Engineer: An exposed leucine on a target strand lies in the middle of this site, next to a helix. The target is a bacterial protein containing an acetolactate synthase small subunit C-terminal domain, and the binder is a nanobody.

Target sequence: MNQPKSTLTRELALVRVITDCQEDALRVVGAWSGRLIELSESYFTVELSATPDRVSGFLERLADHGQVTVVRSGALSLG

Starting nanobody: QVQLVESGGGLVQAGGSLRLSCAASGYTPGIIANGWYRQAPGKERELVAGIFTDNGKRYYADSVKGRFTISRDNAKNTVYLQMNSLKPEDTAVYYCAAIVRDGGLYMYWGQGTQVTVSS

A model of the two together, with the target as the first chain:
């Protein structure tokens, strides 16, 4: 009974993925509607704006494909 | 689906220049980024330069900064790599890549073009 009242809860995450298999990791990014914002030799960086639970799920799926470093804004709620 | 065709590779003396081209066809509006990768024999493929189609933000590997320039001609759906001051260490097969948003994110590759830099 203690579910969030509002779908306006949002969290911004900036996620760096170090991976040997960019294609597999990018499929996860696409499936979770992440935005690719930086591409580098051994890593890429993704931005995701979603509920905190979806951010956590995203990080779990990315961890299957490489080392994940994240900075999270914390949940923002309107109301 | 996106098809990529590289051209412009060859043999060049150290200190020389080459310009690689990569023509894209197919679902080209979905391309969000292009990259040039290279692979020397016995080594892993490495990203050399990248460019985002929307804002033109560019990435260069430290080993090529100041010598290589990536650019894109949106009207021709063609990405270029201008390679100046070439070194024997730049010898590799160079691959063009595209990252495409089409419901998901997908990566497409060209067949590669050989660059050989002699001393």
């Amino acid at each position: 009974m203690n579910q969030p009242k509002s779908t306006l809860t949002r969290e911004l995450a900036l996620v760096r993925v170090i991976t040997d298999c960019q294609e597999d990791a990018l499929r996860v990014v696409g499936a979770w509607s992440g935005r690719l914002i930086e591409l580098s030799e051994s890593y890429f960086t993704v931005e995701l704006s979603a509920t905190p639970d979806r951010v956590s799920g995203f990080l779990e799926r990315l961890a299957d494909h490489g080392q994940v470093t994240v900075v999270r804004s914390g949940a923002l709620s309107l109301g | 689906q996106v098809q990529l065709v590289e051209s412009g590779g060859g043999l060049v003396q150290a200190g020389g220049s080459l310009r690689l081209s990569c023509a894209a066809s197919g679902y080209t509006p979905g391309i969000i980024a292009n990259g040039w990768y290279r692979q020397a024999p016995g080594k892993e493929r490495e990203l050399v330069a990248g460019i985002f189609t929307d804002n033109g933000k560019r990435y260069y590997a430290d080993s090529v900064k100041g010598r290589f320039t990536i650019s894109r001609d949106n009207a021709k759906n063609t990405v270029y790599l201008q390679m100046n001051s070439l070194k024997p260490e730049d010898t590799a097969v160079y691959y063009c890549a595209a990252i495409v948003r089409d419901g998901g994110l997908y990566m497409y590759w060209g067949q590669g073009t050989q660059v050989t830099v002699s001393s």

Analyst: That leucine is target L36, and binder residues I32, F52 and I99 rest against it. Numbering runs sequentially along each chain, with no antibody scheme. Every structure and outcome here is computed, and none is confirmed by experiment.

Engineer: In the binder's CDR3, I99 touches target L26 and L36, while L105 covers target L26, V29 and G30. Would swapping the starting design for I99P+L105Y improve our hit?

Analyst: No, the prediction is a large setback, with no reliable placement on the target. Proline may distort the loop and tyrosine may crowd the helix, but this variant cannot separate their effects.

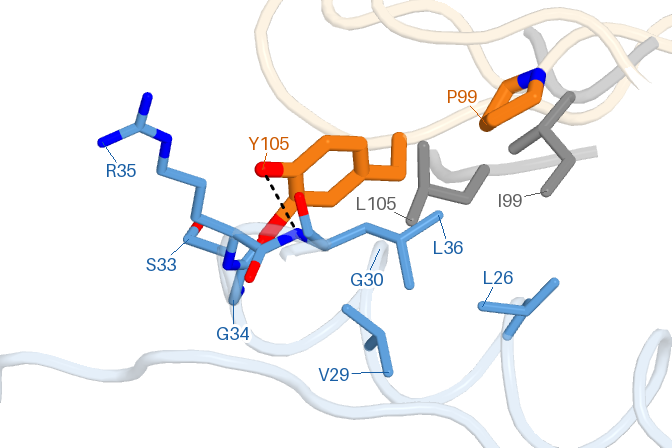
I99P+L105Y is shown near target L26, V29, G30 and L36, with old side chains gray, new ones orange and target residues blue. These views use one predicted model apiece and draw its polar contacts as dashes; some don't hold up in repeat predictions, and the text doesn't count them.

Engineer: Binder Y106, also in CDR3, has no stable contact with the target. What does Y106N do to binding strength?

Analyst: Predicted binding strength increases, so this becomes the working design. N106 only grazes target R27, but binder M107 gains contact with target L26. The smaller residue may let its neighbor settle against the helix.

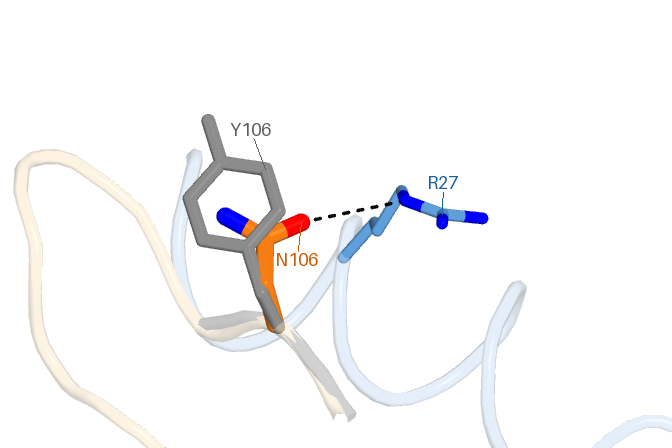
Y106N is shown beside target R27.

Engineer: Binder I32 in CDR1 leans on target L36. Would I32V loosen the grip?

Analyst: Yes, the modelled grip loosens. The nanobody adopts a different pose, with V32 just brushing target L39. In this design, isoleucine's extra carbon may help hold the orientation over L36.

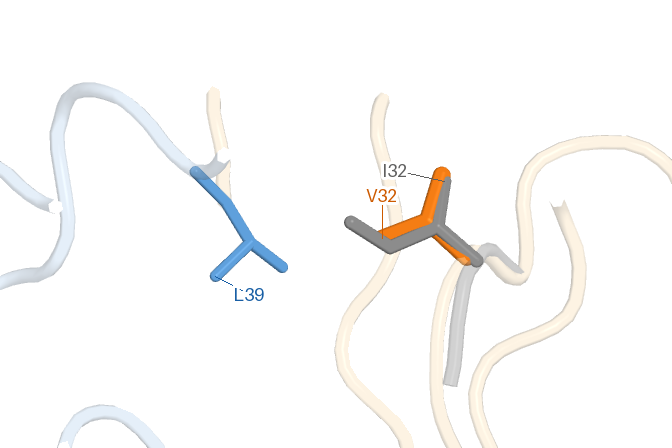
I32V is shown near target L39, with the old binder laid onto the new pose.

Engineer: I32R puts a long, charged side chain at that same L36 contact. Would it improve on the working design?

Analyst: No, it is a predicted setback, and I32 stays. The pose again changes, and R32 hardly reaches target L39. Since valine behaves similarly, losing the fit against L36 is a likelier cause than charge alone.

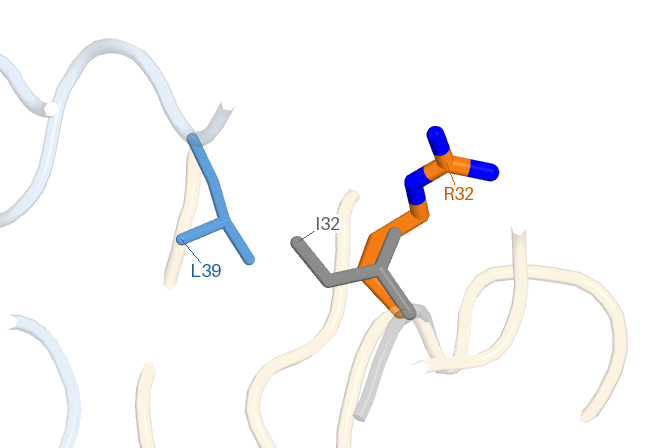
I32R is shown near target L39, with the old binder superimposed on the new pose.

Engineer: Binder L105 currently sits against target L26 and V29. How does L105A affect binding strength?

Analyst: Computed binding strength falls sharply, and no convincing pose emerges. Alanine is probably too short to cover this hydrophobic patch on the helix.

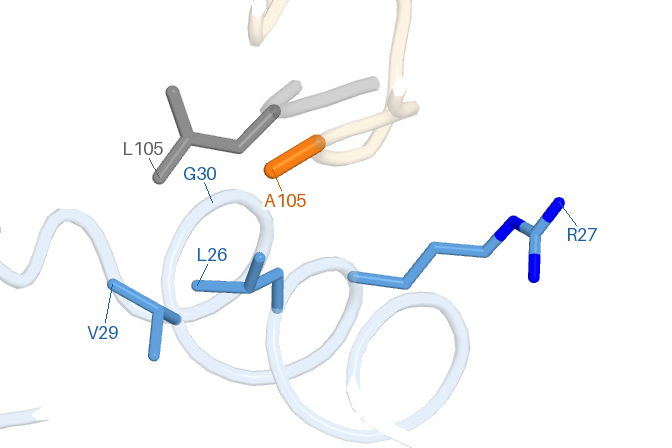
L105A is shown with target L26, R27, V29 and G30.

Engineer: If L105Y alone puts a ring against target L26 and V29, does the binder lose grip?

Analyst: Yes, its predicted grip loosens greatly, and its placement becomes uncertain. Tyrosine may be the wrong shape for a patch that suits a branched leucine. The mutation is damaging here even without I99P.

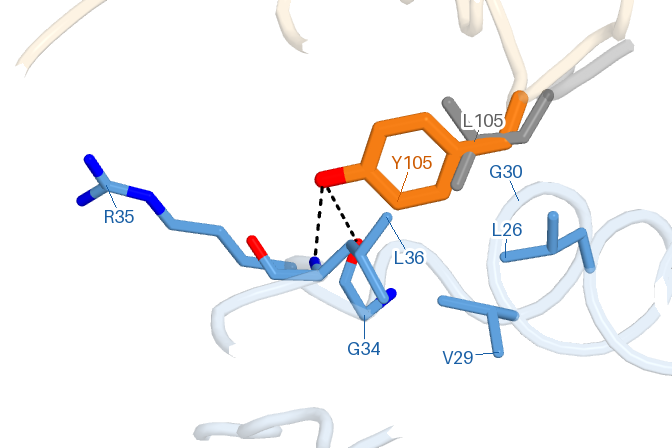
L105Y is shown with target L26, V29, G30 and L36.

Engineer: Binder F52 in CDR2 lies across the target strand from L36 to L39. Would switching to F52V improve our hit?

Analyst: Yes, an improvement is predicted, and F52V joins the working design. V52 keeps contact with target I37 and E38. Binder N55 gains a hydrogen bond to the I37 backbone and binder K57 meets E38, although binder I99 loses target L36. Removing the ring may let the rest of CDR2 approach the strand.

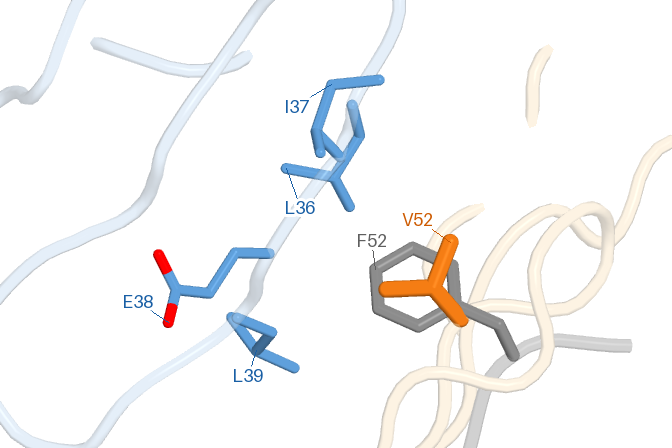
F52V is shown against target L36, I37, E38 and L39.

Engineer: Binder I32 touches target L36, and Y59 in CDR2 rests on target S40 and E41. What is the impact of I32V+Y59G?

Analyst: Predicted binding strengthens, and both mutations carry forward. V32 has no lasting contact, and G59 skims target L39 and S40. In the binder framework, A61 now meets target E41 and the D62 backbone hydrogen-bonds to it. However, binder E46 comes near E41's like charge, and binder N106 loses a hydrogen bond to target R27 present in the preceding design. Removing the tyrosine may let the framework move in, but neither mutation is isolated in this background.

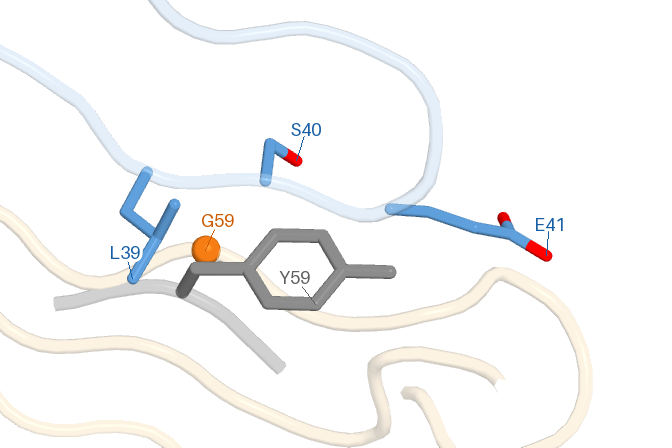
Y59G is shown with target L39, S40 and E41.

Engineer: Binder G50 in CDR2 makes only glancing contact with target L39. Would G50V cost us grip?

Analyst: Yes, the modelled grip is much looser. V50 does press against L39, but binder Y37 loses its hydrogen bond to target Q22, V52 loses a contact it has by now with target L36, and A61 leaves target E41. The added side chain probably wedges the surfaces apart.

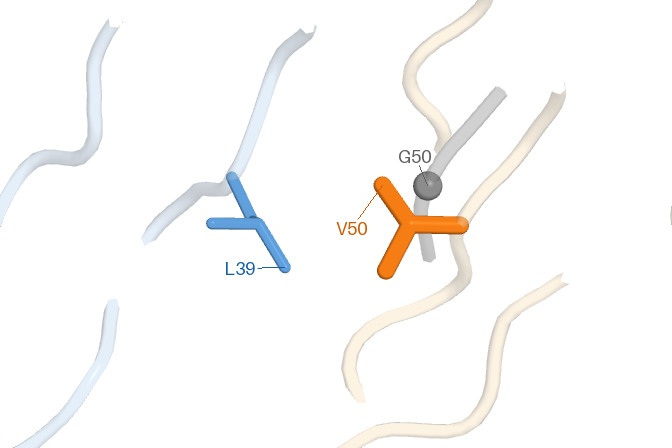
G50V is shown beside target L39.

Engineer: Binder D54 in CDR2 forms a salt bridge with target R35, and I99 now touches target L26, L36 and L39. Would D54T+I99Y be a step up?

Analyst: No, it is a large computed setback. T54 makes no consistent contact, and Y99 keeps L26 and L39 but not L36. Binder Y37 also loses its bond to target Q22, and M107 leaves target L26. The missing salt bridge, the bulky ring or both could be responsible.

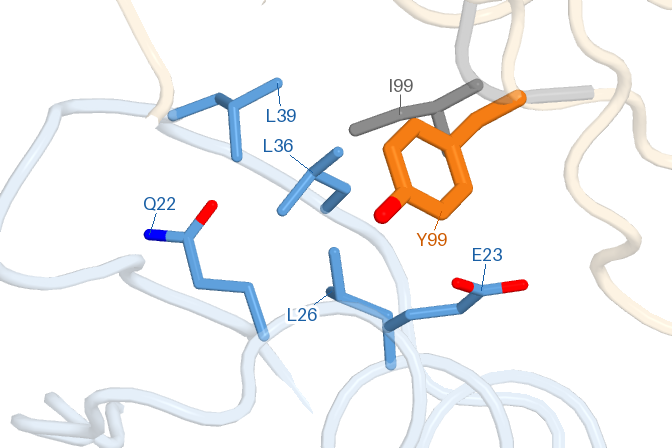
I99Y is shown among target Q22, E23, L26, L36 and L39.

Engineer: Binder G59 lightly brushes target L39 and S40. How does G59S change binding strength?

Analyst: Predicted strength is essentially unaffected, so G59 stays. Serine hydrogen-bonds to the L39 backbone and rests on S40. The new bond may only repay the cost of taking those polar groups out of water.

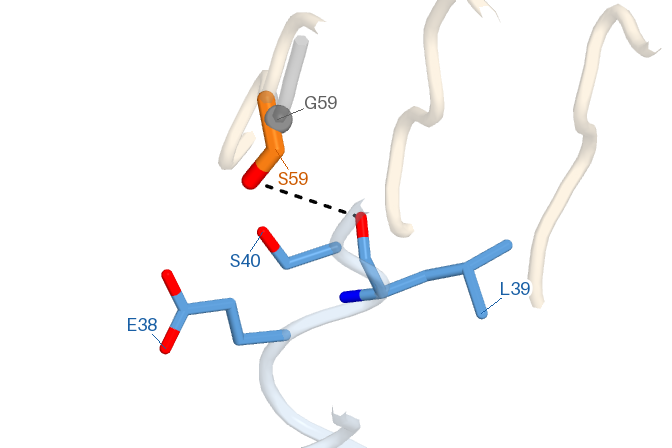
G59S is shown with target E38, L39 and S40.

Engineer: G50D adds an acidic side chain where the binder's glycine grazes target L39. Would the grip loosen?

Analyst: Yes, severely in the prediction, which finds no dependable pose. Aspartate probably lacks room, and burying its charge next to a leucine would add a further cost.

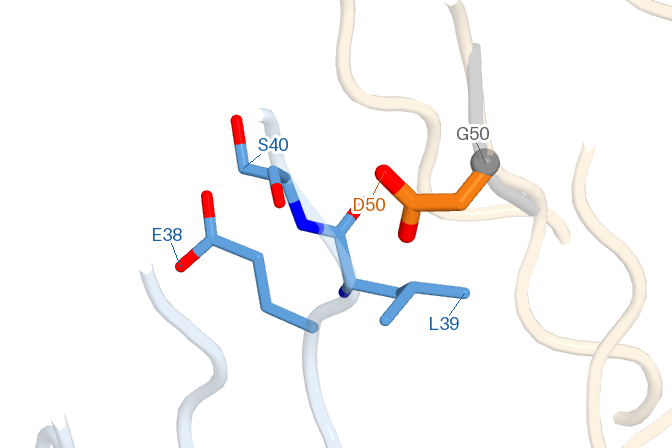
G50D is shown near target E38, L39 and S40, with the variant laid onto the earlier design's pose.

Engineer: G50R+L105I changes that glycine by target L39, along with the binder leucine covering target L26, V29 and G30. Is it an improvement?

Analyst: No, a major setback is predicted, without a trustworthy binding arrangement. Crowding by arginine would fit the other mutations at position 50, but isoleucine's different branching could contribute too.

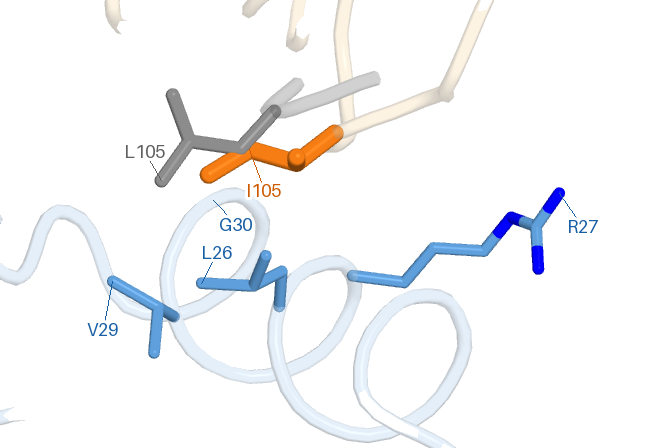
L105I is shown with target L26, R27, V29 and G30.

Engineer: In CDR3, R101 hydrogen-bonds to the backbone of target G34, and N106 just reaches target R27. What does R101T+N106A do to binding?

Analyst: Computed binding strength decreases. Neither new residue holds a contact. Threonine is probably too short to reach G34, though the loss cannot be assigned to R101T alone.

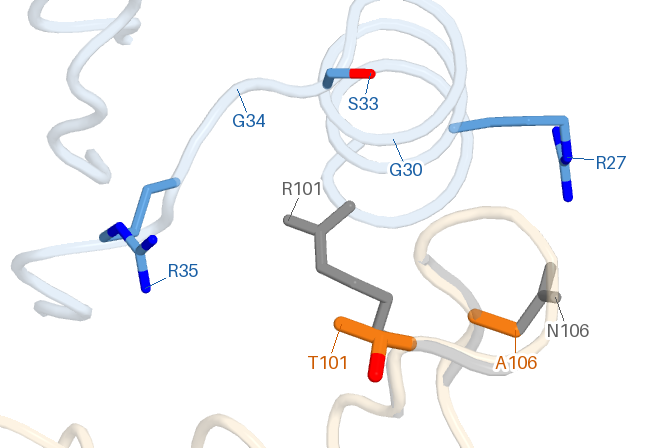
R101T+N106A is shown with target R27, G30, S33, G34 and R35.

Engineer: Would L105R, replacing the binder's leucine over target L26, V29 and G30, lose grip?

Analyst: Yes, the expected grip is far weaker, and no clear pose remains. A long, charged side chain is probably a poor match for this shallow, nonpolar surface.

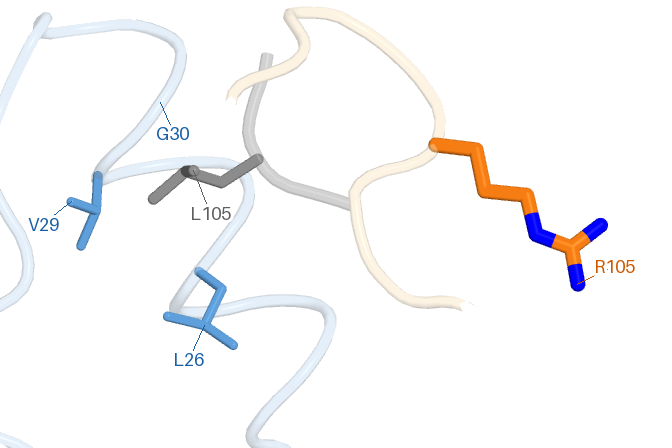
L105R is shown near target L26, V29 and G30, with the variant laid onto the earlier design's pose.

Engineer: Binder K57 in CDR2 lies against target E38. Would K57R improve on the working design?

Analyst: No, it is predicted to be a lateral change, so K57 stays. Arginine keeps the contact and adds a salt bridge with E38. Competition from water may leave that pairing with little net benefit.

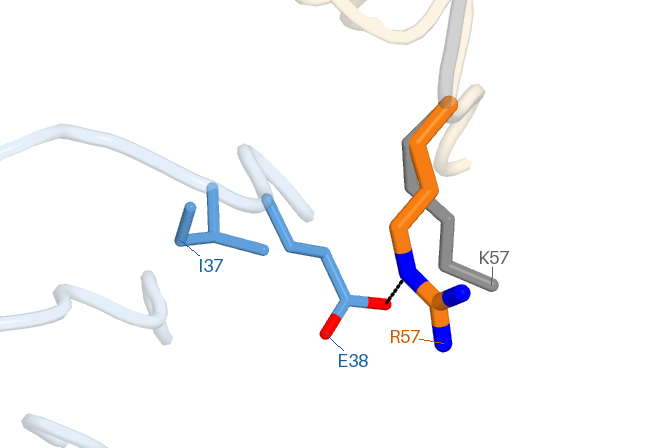
K57R is shown with target I37 and E38.

Engineer: Binder N106 has only a faint contact with target R27. What is the impact of restoring tyrosine with N106Y?

Analyst: Modelled binding strength is about the same, and N106 is retained. Y106 finds no steady partner. Asparagine's earlier advantage seems to depend on the surrounding design, for reasons the contacts do not reveal.

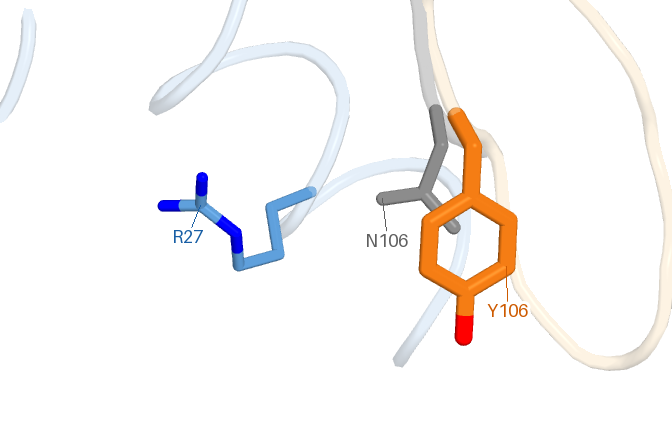
N106Y is shown beside target R27.

Engineer: With L105W at the binder's contact with target L26, V29 and G30, would the grip slip?

Analyst: Yes, the predicted grip loosens greatly. Tryptophan keeps those contacts and also reaches target L36. Yet binder I99 loses L36, R101 loses its bond to target G34, and M107 loses target L26. The large ring seems to displace its own CDR3 neighbors.

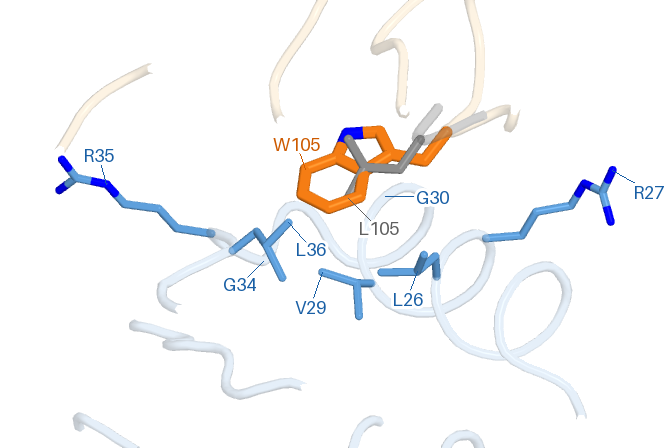
L105W is shown with target L26, V29, G30, G34 and L36.

Engineer: Binder V32 has no persistent target contact. Would swapping in V32H improve our hit?

Analyst: No, the prediction is a setback. Histidine rests against target L36 and hydrogen-bonds to its backbone, so the contacts alone do not explain the decline.

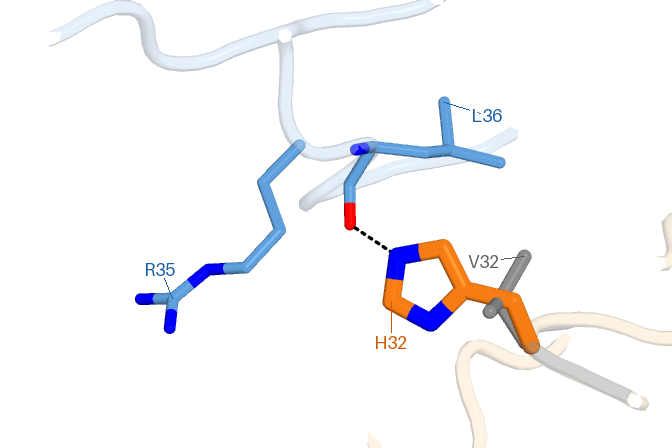
V32H is shown with target R35 and L36.

Engineer: Which design comes out best overall?

Analyst: The working design with I32V+F52V+Y59G+Y106N. It is predicted to bind far better than the start, with moderate confidence in the modelled interface.

Its sequence: QVQLVESGGGLVQAGGSLRLSCAASGYTPGIVANGWYRQAPGKERELVAGIVTDNGKRGYADSVKGRFTISRDNAKNTVYLQMNSLKPEDTAVYYCAAIVRDGGLNMYWGQGTQVTVSS

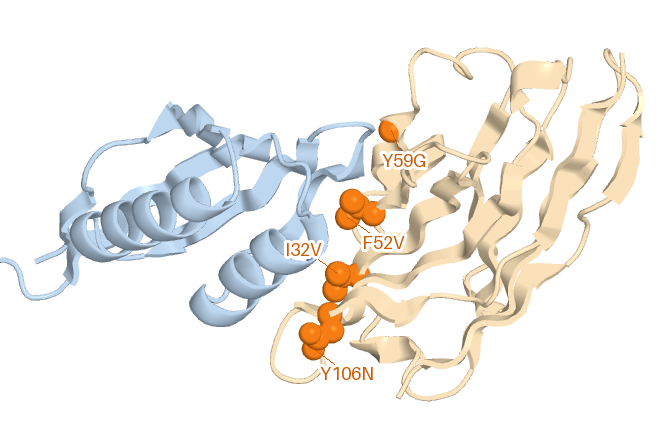
The whole final complex is shown with the target pale blue, the binder pale orange and side chains that differ from the start as orange spheres.

Engineer: What does this target want from a binder?

Analyst: The predictions favor medium-sized, nonpolar CDR3 side chains against the helix and the adjoining strand. The clearest case is leucine at binder position 105, over target L26, V29 and G30, where alanine, arginine, tyrosine and tryptophan all fare far worse. Beside it, binder I99 spans target L26, L36 and L39, and M107 covers target E23 and L26.

Polar contacts surround that core: binder Y37 with target Q22, D54 with target R35, N55 with the target's I37 backbone, and R101 with its G34 backbone. They look worth keeping, though none of these binder residues is mutated alone.

Along the target strand, the predictions favor small CDR2 residues: glycine at 50, valine over phenylalanine at 52, and glycine or serine at 59. These appear to leave room for framework residues L47, A61 and D62 to meet the target around E41. Preferences at binder positions 32 and 106 are less settled and may depend on the rest of the design.

The predictions argue against adding a side chain at 50, replacing the leucine at 105, or putting arginine or histidine at 32. They also caution against judging a mutation by its own new contacts, since an extra hydrogen bond or salt bridge can bring no gain, and a larger side chain can cost its neighbors their hold.